Side-chain replacements in a minibinder against TsaE

The target is the bacterial tRNA threonylcarbamoyladenosine biosynthesis protein TsaE.

Target sequence: MVNDIILAQNNAALGNNLAVNINLSQPILLADETATLAAGVKLSQSVVANLVIFLHGDLGAGKTTFTRGLLQGLGFKGKVKSPTYTLVEPYPFNNLSVYHFDLYRFIDEEEWEAAGFREYFNASSICLIEWPEKAGYLLPEPDIHVHLIHDALQRKIQFSANTPRGEQCLAKQNM

Starting binder sequence: LRELARRAQSLLEFLAAEGWARKRAGLPPPSPAVRRFFRQLRRAIAALFEAIAEENGTLDERLRRYIRRPR

All structures and outcomes described here are computed predictions, not measurements, and real binding may differ.

In the first step, the binder is changed by two replacements, alanine 17 to serine and isoleucine 67 to glutamine. What follows is a predicted impairment of binding. Ala17, in helix 1, has no steady target contact, and Ile67, in helix 3, only grazes the target's Arg105. Both positions become more polar, but the variant cannot be placed reliably on the target, so contacts offer no explanation. The starting design remains the baseline.

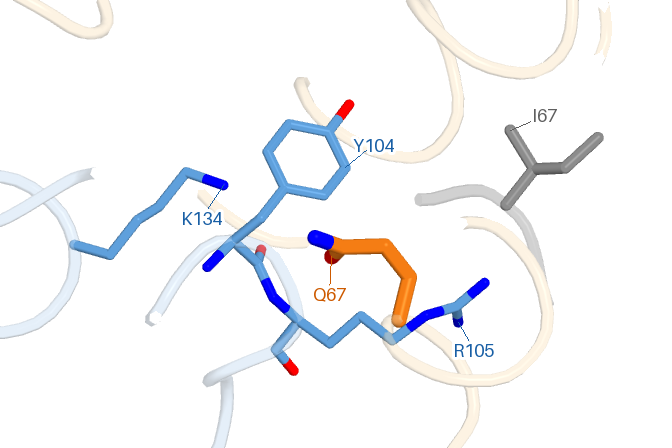
Isoleucine 67 to glutamine, laid onto the baseline pose, with the old side chain gray, the new one orange, and target residues Tyr104, Arg105 and Lys134 blue. The close-ups each come from a single predicted structure, whose polar contacts are dashed; the description keeps to bonds found in a majority of the models.

With arginine 39 to glutamate, the binder is expected to be on par with the baseline. In helix 2, Arg39 forms a salt bridge with the target's Asp108. Glutamate puts a like charge beside that aspartate but packs against the target's Ile107, while the binder's Arg68 comes near the target's Arg105. The bridge appears dispensable, or the new packing offsets its loss. Arg39 stays.

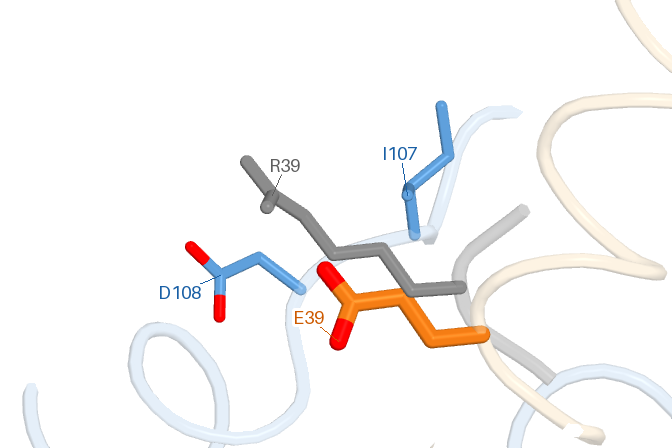
Arginine 39 to glutamate, with target residues Ile107 and Asp108.

Changing tryptophan 20 to tyrosine and alanine 21 to threonine in helix 1 is predicted to weaken binding. Trp20 lies against the target's Phe54 and Gly136 and hydrogen-bonds to the Gly136 backbone, whereas Ala21 has no regular partner. The smaller tyrosine may not manage both jobs, but the variant's placement is uncertain and neither replacement is tested alone. Both are dropped.

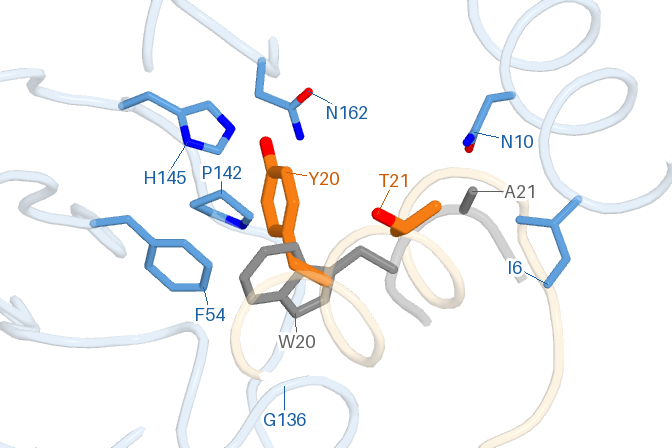
Tryptophan 20 to tyrosine and alanine 21 to threonine on the baseline pose, with target residues including Phe54 and Gly136.

Pairing alanine 17 to serine with alanine 21 to threonine seems to hurt predicted binding. Neither alanine touches the target consistently, and no dependable bound arrangement emerges. Serine and threonine favor helices less than alanine does, so helix 1 may be less stable. The alanines stay.

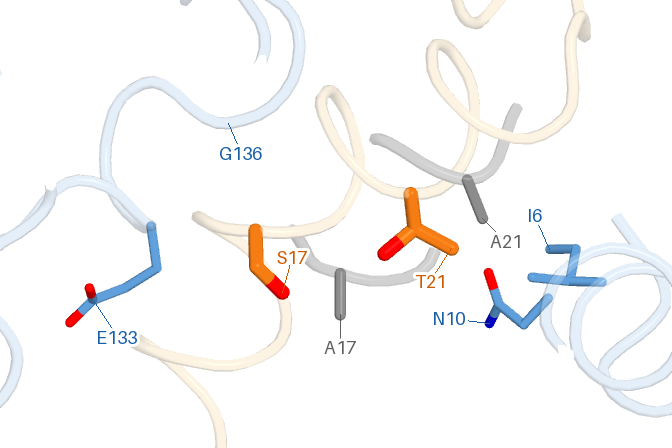
Alanine 17 to serine and alanine 21 to threonine on the baseline pose, with target residues Ile6, Asn10, Glu133 and Gly136.

Under leucine 27 to threonine, predicted affinity goes down. Leu27 sits in the loop after helix 1 without a lasting target contact, and the variant's position on the target is unresolved. The contacts do not explain the loss, and leucine is retained.

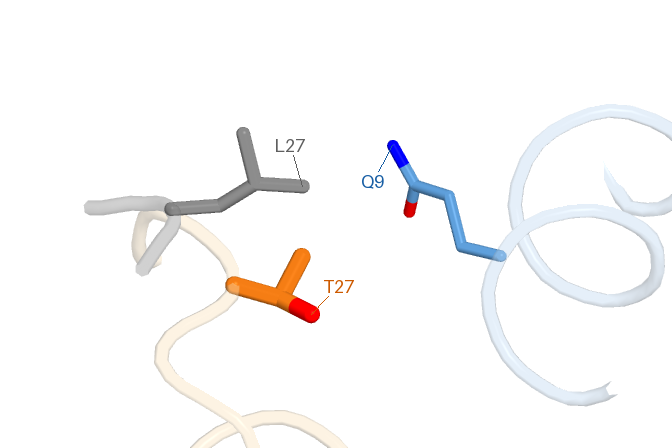
Leucine 27 to threonine on the baseline pose, with target residue Gln9.

Binding after arginine 24 to histidine and arginine 62 to methionine is computed to be weaker. Arg24, in helix 1, forms a salt bridge with the target's Glu141, and Arg62, in helix 3, rests on the target's Leu59 and Gly60. Histidine, shorter and mostly neutral, would probably sustain that bridge poorly. With two replacements and no trustworthy complex, however, the cause stays open. Neither is kept.

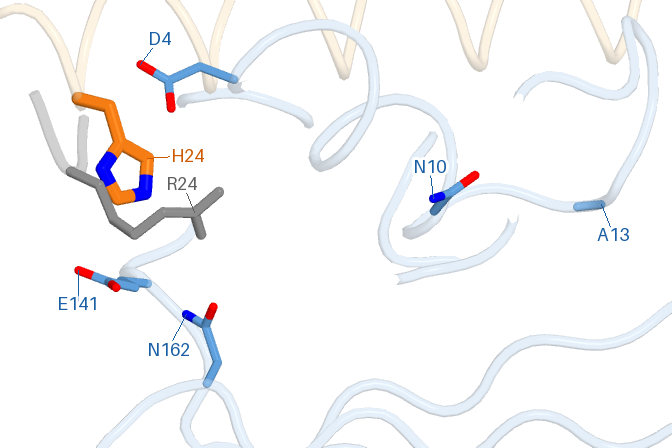
Arginine 24 to histidine, with target residues including Glu141 and Asn162.

The next step changes arginine 62 to tyrosine and arginine 65 to lysine, both in helix 3. The result is a large predicted enhancement of binding. Position 62 leaves the target's Leu59 and Gly60 to pack against and hydrogen-bond with the target's Tyr104, a double role suited to a ring bearing a hydroxyl. Lys65 keeps a backbone hydrogen bond to the target's Thr84 but gives up arginine's packing there and its bond to Thr64.

Elsewhere, the binder's Arg39, Leu63 and Tyr66 lose contacts with the target's Asp108, Leu59 and Asp102, respectively. The new tyrosine pairing plausibly outweighs these losses, though this step cannot divide the credit. Both replacements enter the baseline.

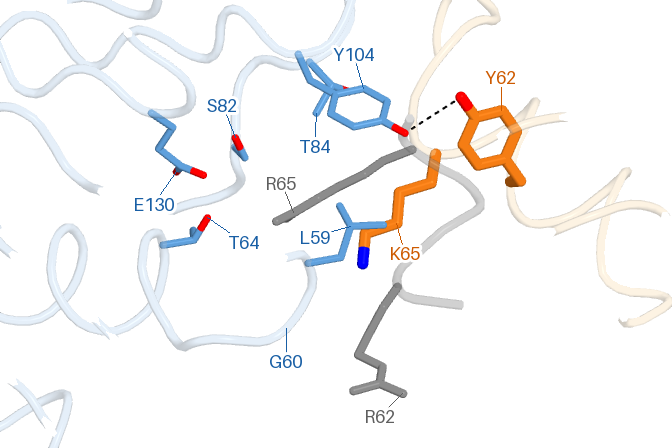
Arginine 62 to tyrosine and arginine 65 to lysine, with target residues including Leu59, Thr64, Thr84 and Tyr104.

With arginine 35 to leucine and arginine 42 to glycine, both in helix 2, the binder is expected to hold far more loosely than the baseline. Position 35 trades a salt bridge with the target's Glu109 for packing on Tyr137. Arg42 lies against the target's Phe106, Ile107 and Lys134 and hydrogen-bonds to the backbones of the last two; glycine does none of this.

The binder shifts, its Pro32 and Arg36 take up the target's Glu109, and its Tyr62 parts from the target's Tyr104. Losing a link between two target segments, along with glycine's poor fit in helices, may explain much of the drop. The pair is discarded.

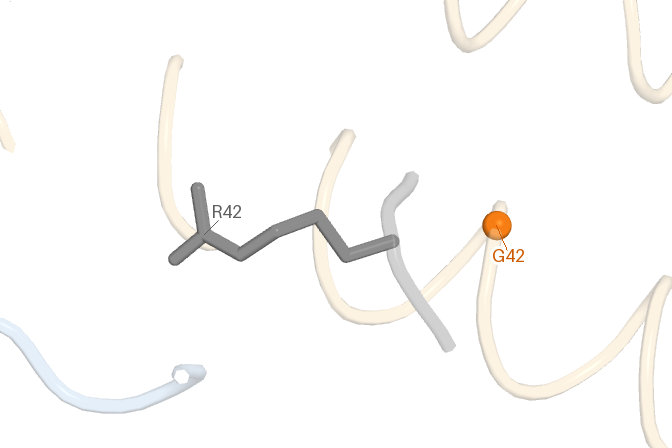
Arginine 42 to glycine, with the old binder laid onto the new pose and no target residue near enough to draw.

Changing tyrosine 66 to arginine is predicted to weaken binding greatly. From helix 3, Tyr66 packs against the target's Leu59, Thr84 and Tyr104. The variant finds no convincing placement, but a flexible, charged chain is presumably a poor substitute for a ring on this partly nonpolar surface. Tyr66 stays.

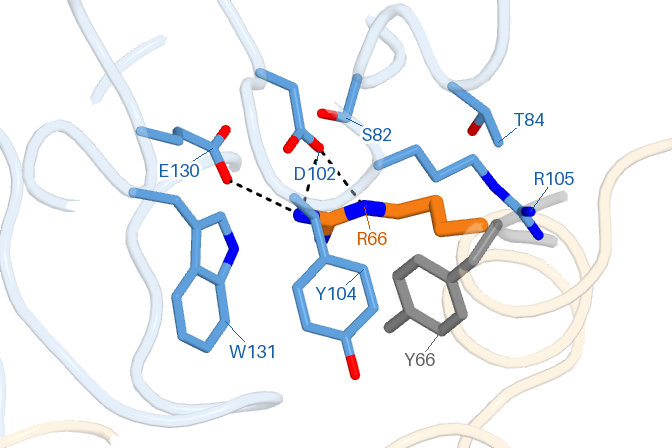
Tyrosine 66 to arginine, with target residues including Thr84, Tyr104 and Arg105.

Combining arginine 42 to lysine with aspartate 60 to glycine appears to hurt modelled binding. Lys42 preserves the packing and backbone hydrogen bonds at the target's Ile107 and Lys134 but no longer meets Phe106. Position 60, in helix 3, has no steady target contact in either form, yet nearby Tyr62 stops packing on the target's Tyr104. Glycine may loosen that helix, although this step does not separate the replacements. The baseline is unchanged.

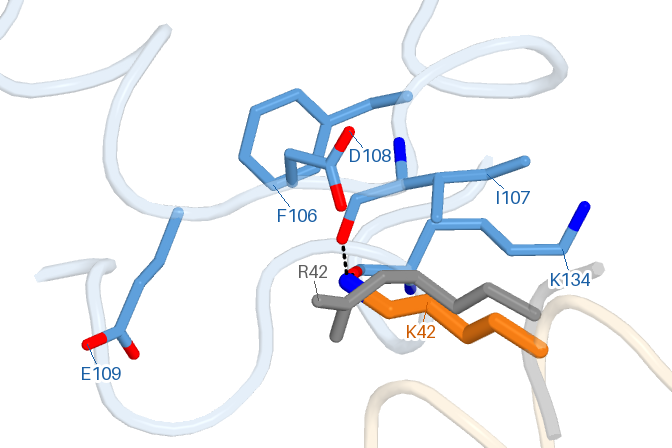
Arginine 42 to lysine, with target residues including Phe106, Ile107 and Lys134.

Under glutamate 13 to lysine and phenylalanine 14 to arginine, predicted affinity goes up. In helix 1, Glu13 presses against the target's Glu133, bringing two negative charges together. Lysine keeps the packing and removes the repulsion, a plausible source of the gain. Position 14 has no regular target partner before or after, though an indirect contribution is possible. Both replacements are carried forward.

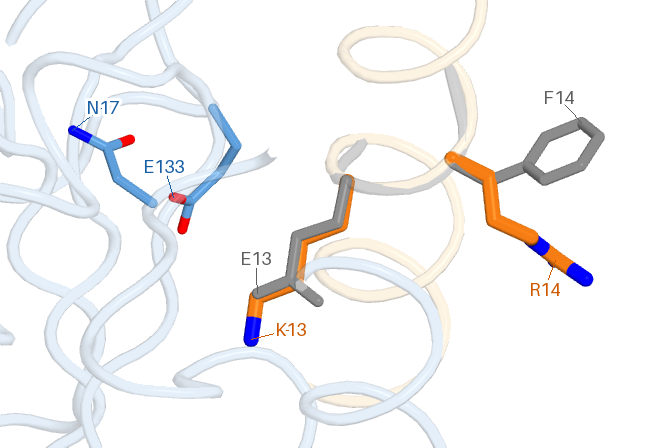
Glutamate 13 to lysine and phenylalanine 14 to arginine, with target residues Asn17 and Glu133.

Binding after arginine 42 to lysine alone is computed to be stronger. Lysine again holds the backbones of the target's Ile107 and Lys134 while leaving Phe106, and the binder's Phe38 comes away from the target's Tyr137. These contacts do not explain the gain, although a compact amino group may fit better between the backbones. The result suggests that Gly60 caused the earlier loss, with the caution that the baseline has since changed. Lys42 is adopted.

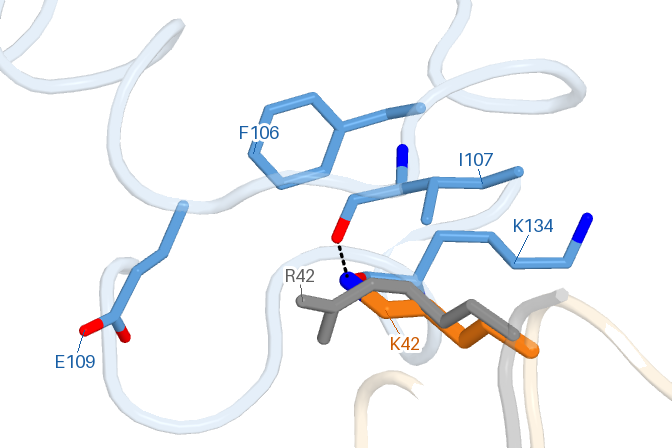
Arginine 42 to lysine, with target residues Phe106, Ile107, Glu109 and Lys134.

The binder is next changed by leucine 12 to tyrosine, and a large predicted impairment follows. Both side chains pack from helix 1 against the target's Glu133 and Lys134, and the only lost contact is between the binder's Arg35 and the target's Tyr137. That hardly accounts for so large an effect; perhaps the rigid ring is too bulky here. Leu12 stays.

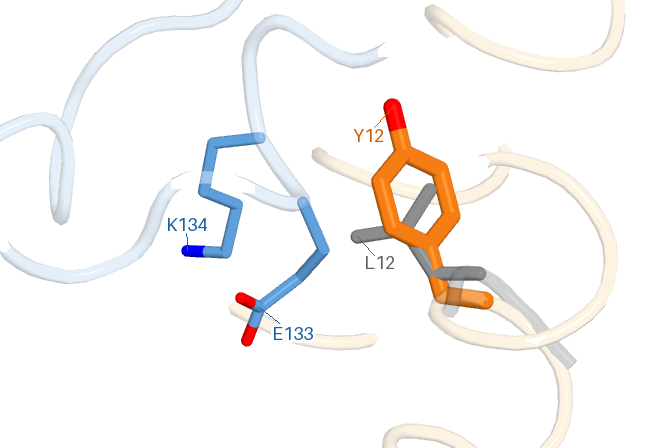
Leucine 12 to tyrosine, with target residues Glu133 and Lys134.

With phenylalanine 49 to tyrosine and tyrosine 62 to phenylalanine, binding is expected to be looser than the baseline's. In helix 2, Phe49 only brushes the target's Tyr104, whereas Tyr49 hydrogen-bonds to the target's Asp58 and packs against it, Leu59, Tyr104 and Trp131. Phe62 still rests on Tyr104 but lacks the hydroxyl to bond with it. Among other shifts, the binder's Lys23 and Arg35 lose contacts with the target's Leu139 and Tyr137, respectively.

Added contacts thus need not mean a better design. The Tyr62 hydroxyl may be valuable, or burying one at position 49 may be costly. Neither replacement is kept.

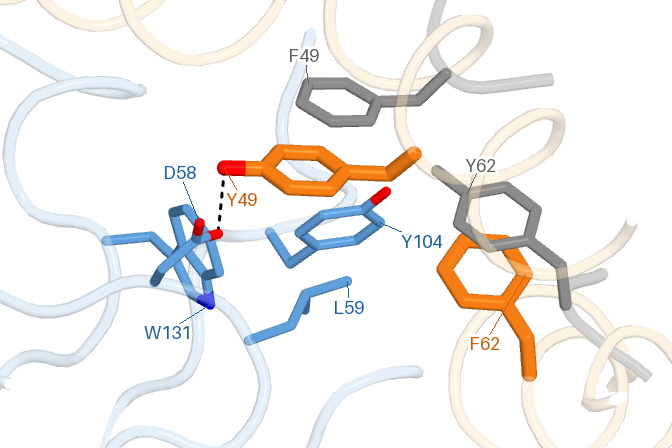
Phenylalanine 49 to tyrosine and tyrosine 62 to phenylalanine, with target residues Asp58, Leu59, Tyr104 and Trp131.

Changing lysine 13 to asparagine and tyrosine 66 to arginine is predicted to weaken binding sharply. The short, neutral Asn13 scarcely reaches the target's Glu133. Arg66 still meets the target's Leu59 and Tyr104, but the binder's Tyr62 loses its packing on Tyr104, and its Lys65 loses the backbone bond to the target's Thr84. Because Arg66 alone fares badly on an earlier baseline, it is the likelier culprit. The baseline stands.

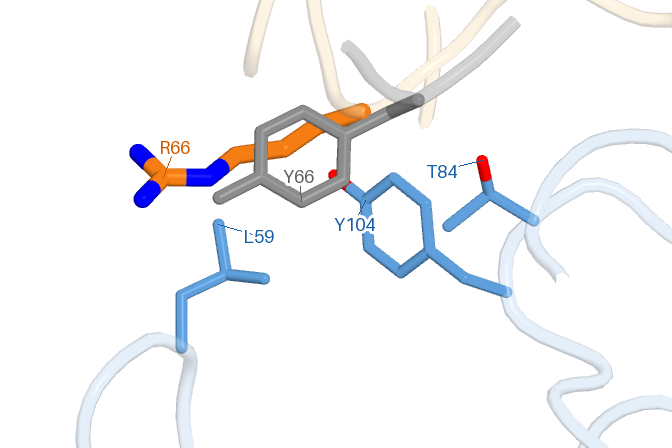
Tyrosine 66 to arginine, with target residues Leu59, Thr84 and Tyr104.

The replacement of isoleucine 67 to leucine seems to hurt predicted binding. Ile67 lightly touches the target's Tyr85, Tyr104 and Arg105, and leucine reaches only Arg105. The binder's Trp20 and Phe49 gain packing, while its Lys23 and Arg35 again lose contacts with the target's Leu139 and Tyr137. Different branching may subtly reseat the binder, but the local contacts give no clear reason. Ile67 stays.

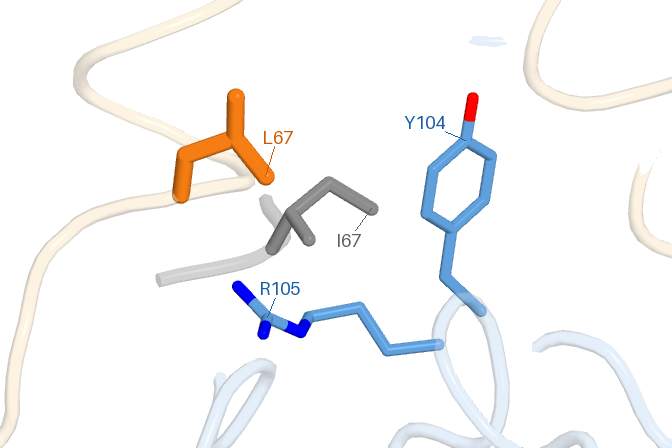
Isoleucine 67 to leucine, with target residues Tyr104 and Arg105.

The best design overall carries Lys13, Arg14, Lys42, Tyr62 and Lys65. It is predicted to bind far better than the start, with a confidently modelled interface.

Final binder sequence: LRELARRAQSLLKRLAAEGWARKRAGLPPPSPAVRRFFRQLKRAIAALFEAIAEENGTLDEYLRKYIRRPR

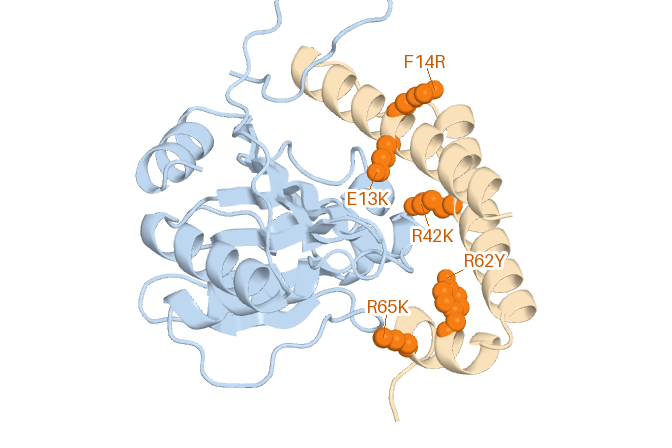
The final complex, with the target pale blue, the binder pale orange and side chains that differ from the start as orange spheres.

The predictions favor a binder that meets this target's acidic residues with positive charge: Lys13 beside the target's Glu133, and Arg24 and Arg35 bridging to its Glu141 and Glu109. The binder's Arg39 and Arg43 pair with the target's Asp108, though position 39 tolerates charge reversal. Position 42 calls for a hydrogen-bond donor linking the backbones of the target's Ile107 and Lys134, with lysine preferred to arginine when compared alone.

They also favor aromatic rings in particular places: Trp20 on the target's Phe54 and Gly136, Tyr62 on its Tyr104, and Tyr66 on its Leu59 and Tyr104. The clearest things to avoid in the binder are arginine at 66 and tyrosine in place of Leu12, followed by threonine at 27 and leucine at 67. Paired replacements further suggest avoiding glycine in the helices and keeping Ala17 and Ala21, even though neither alanine holds the target directly.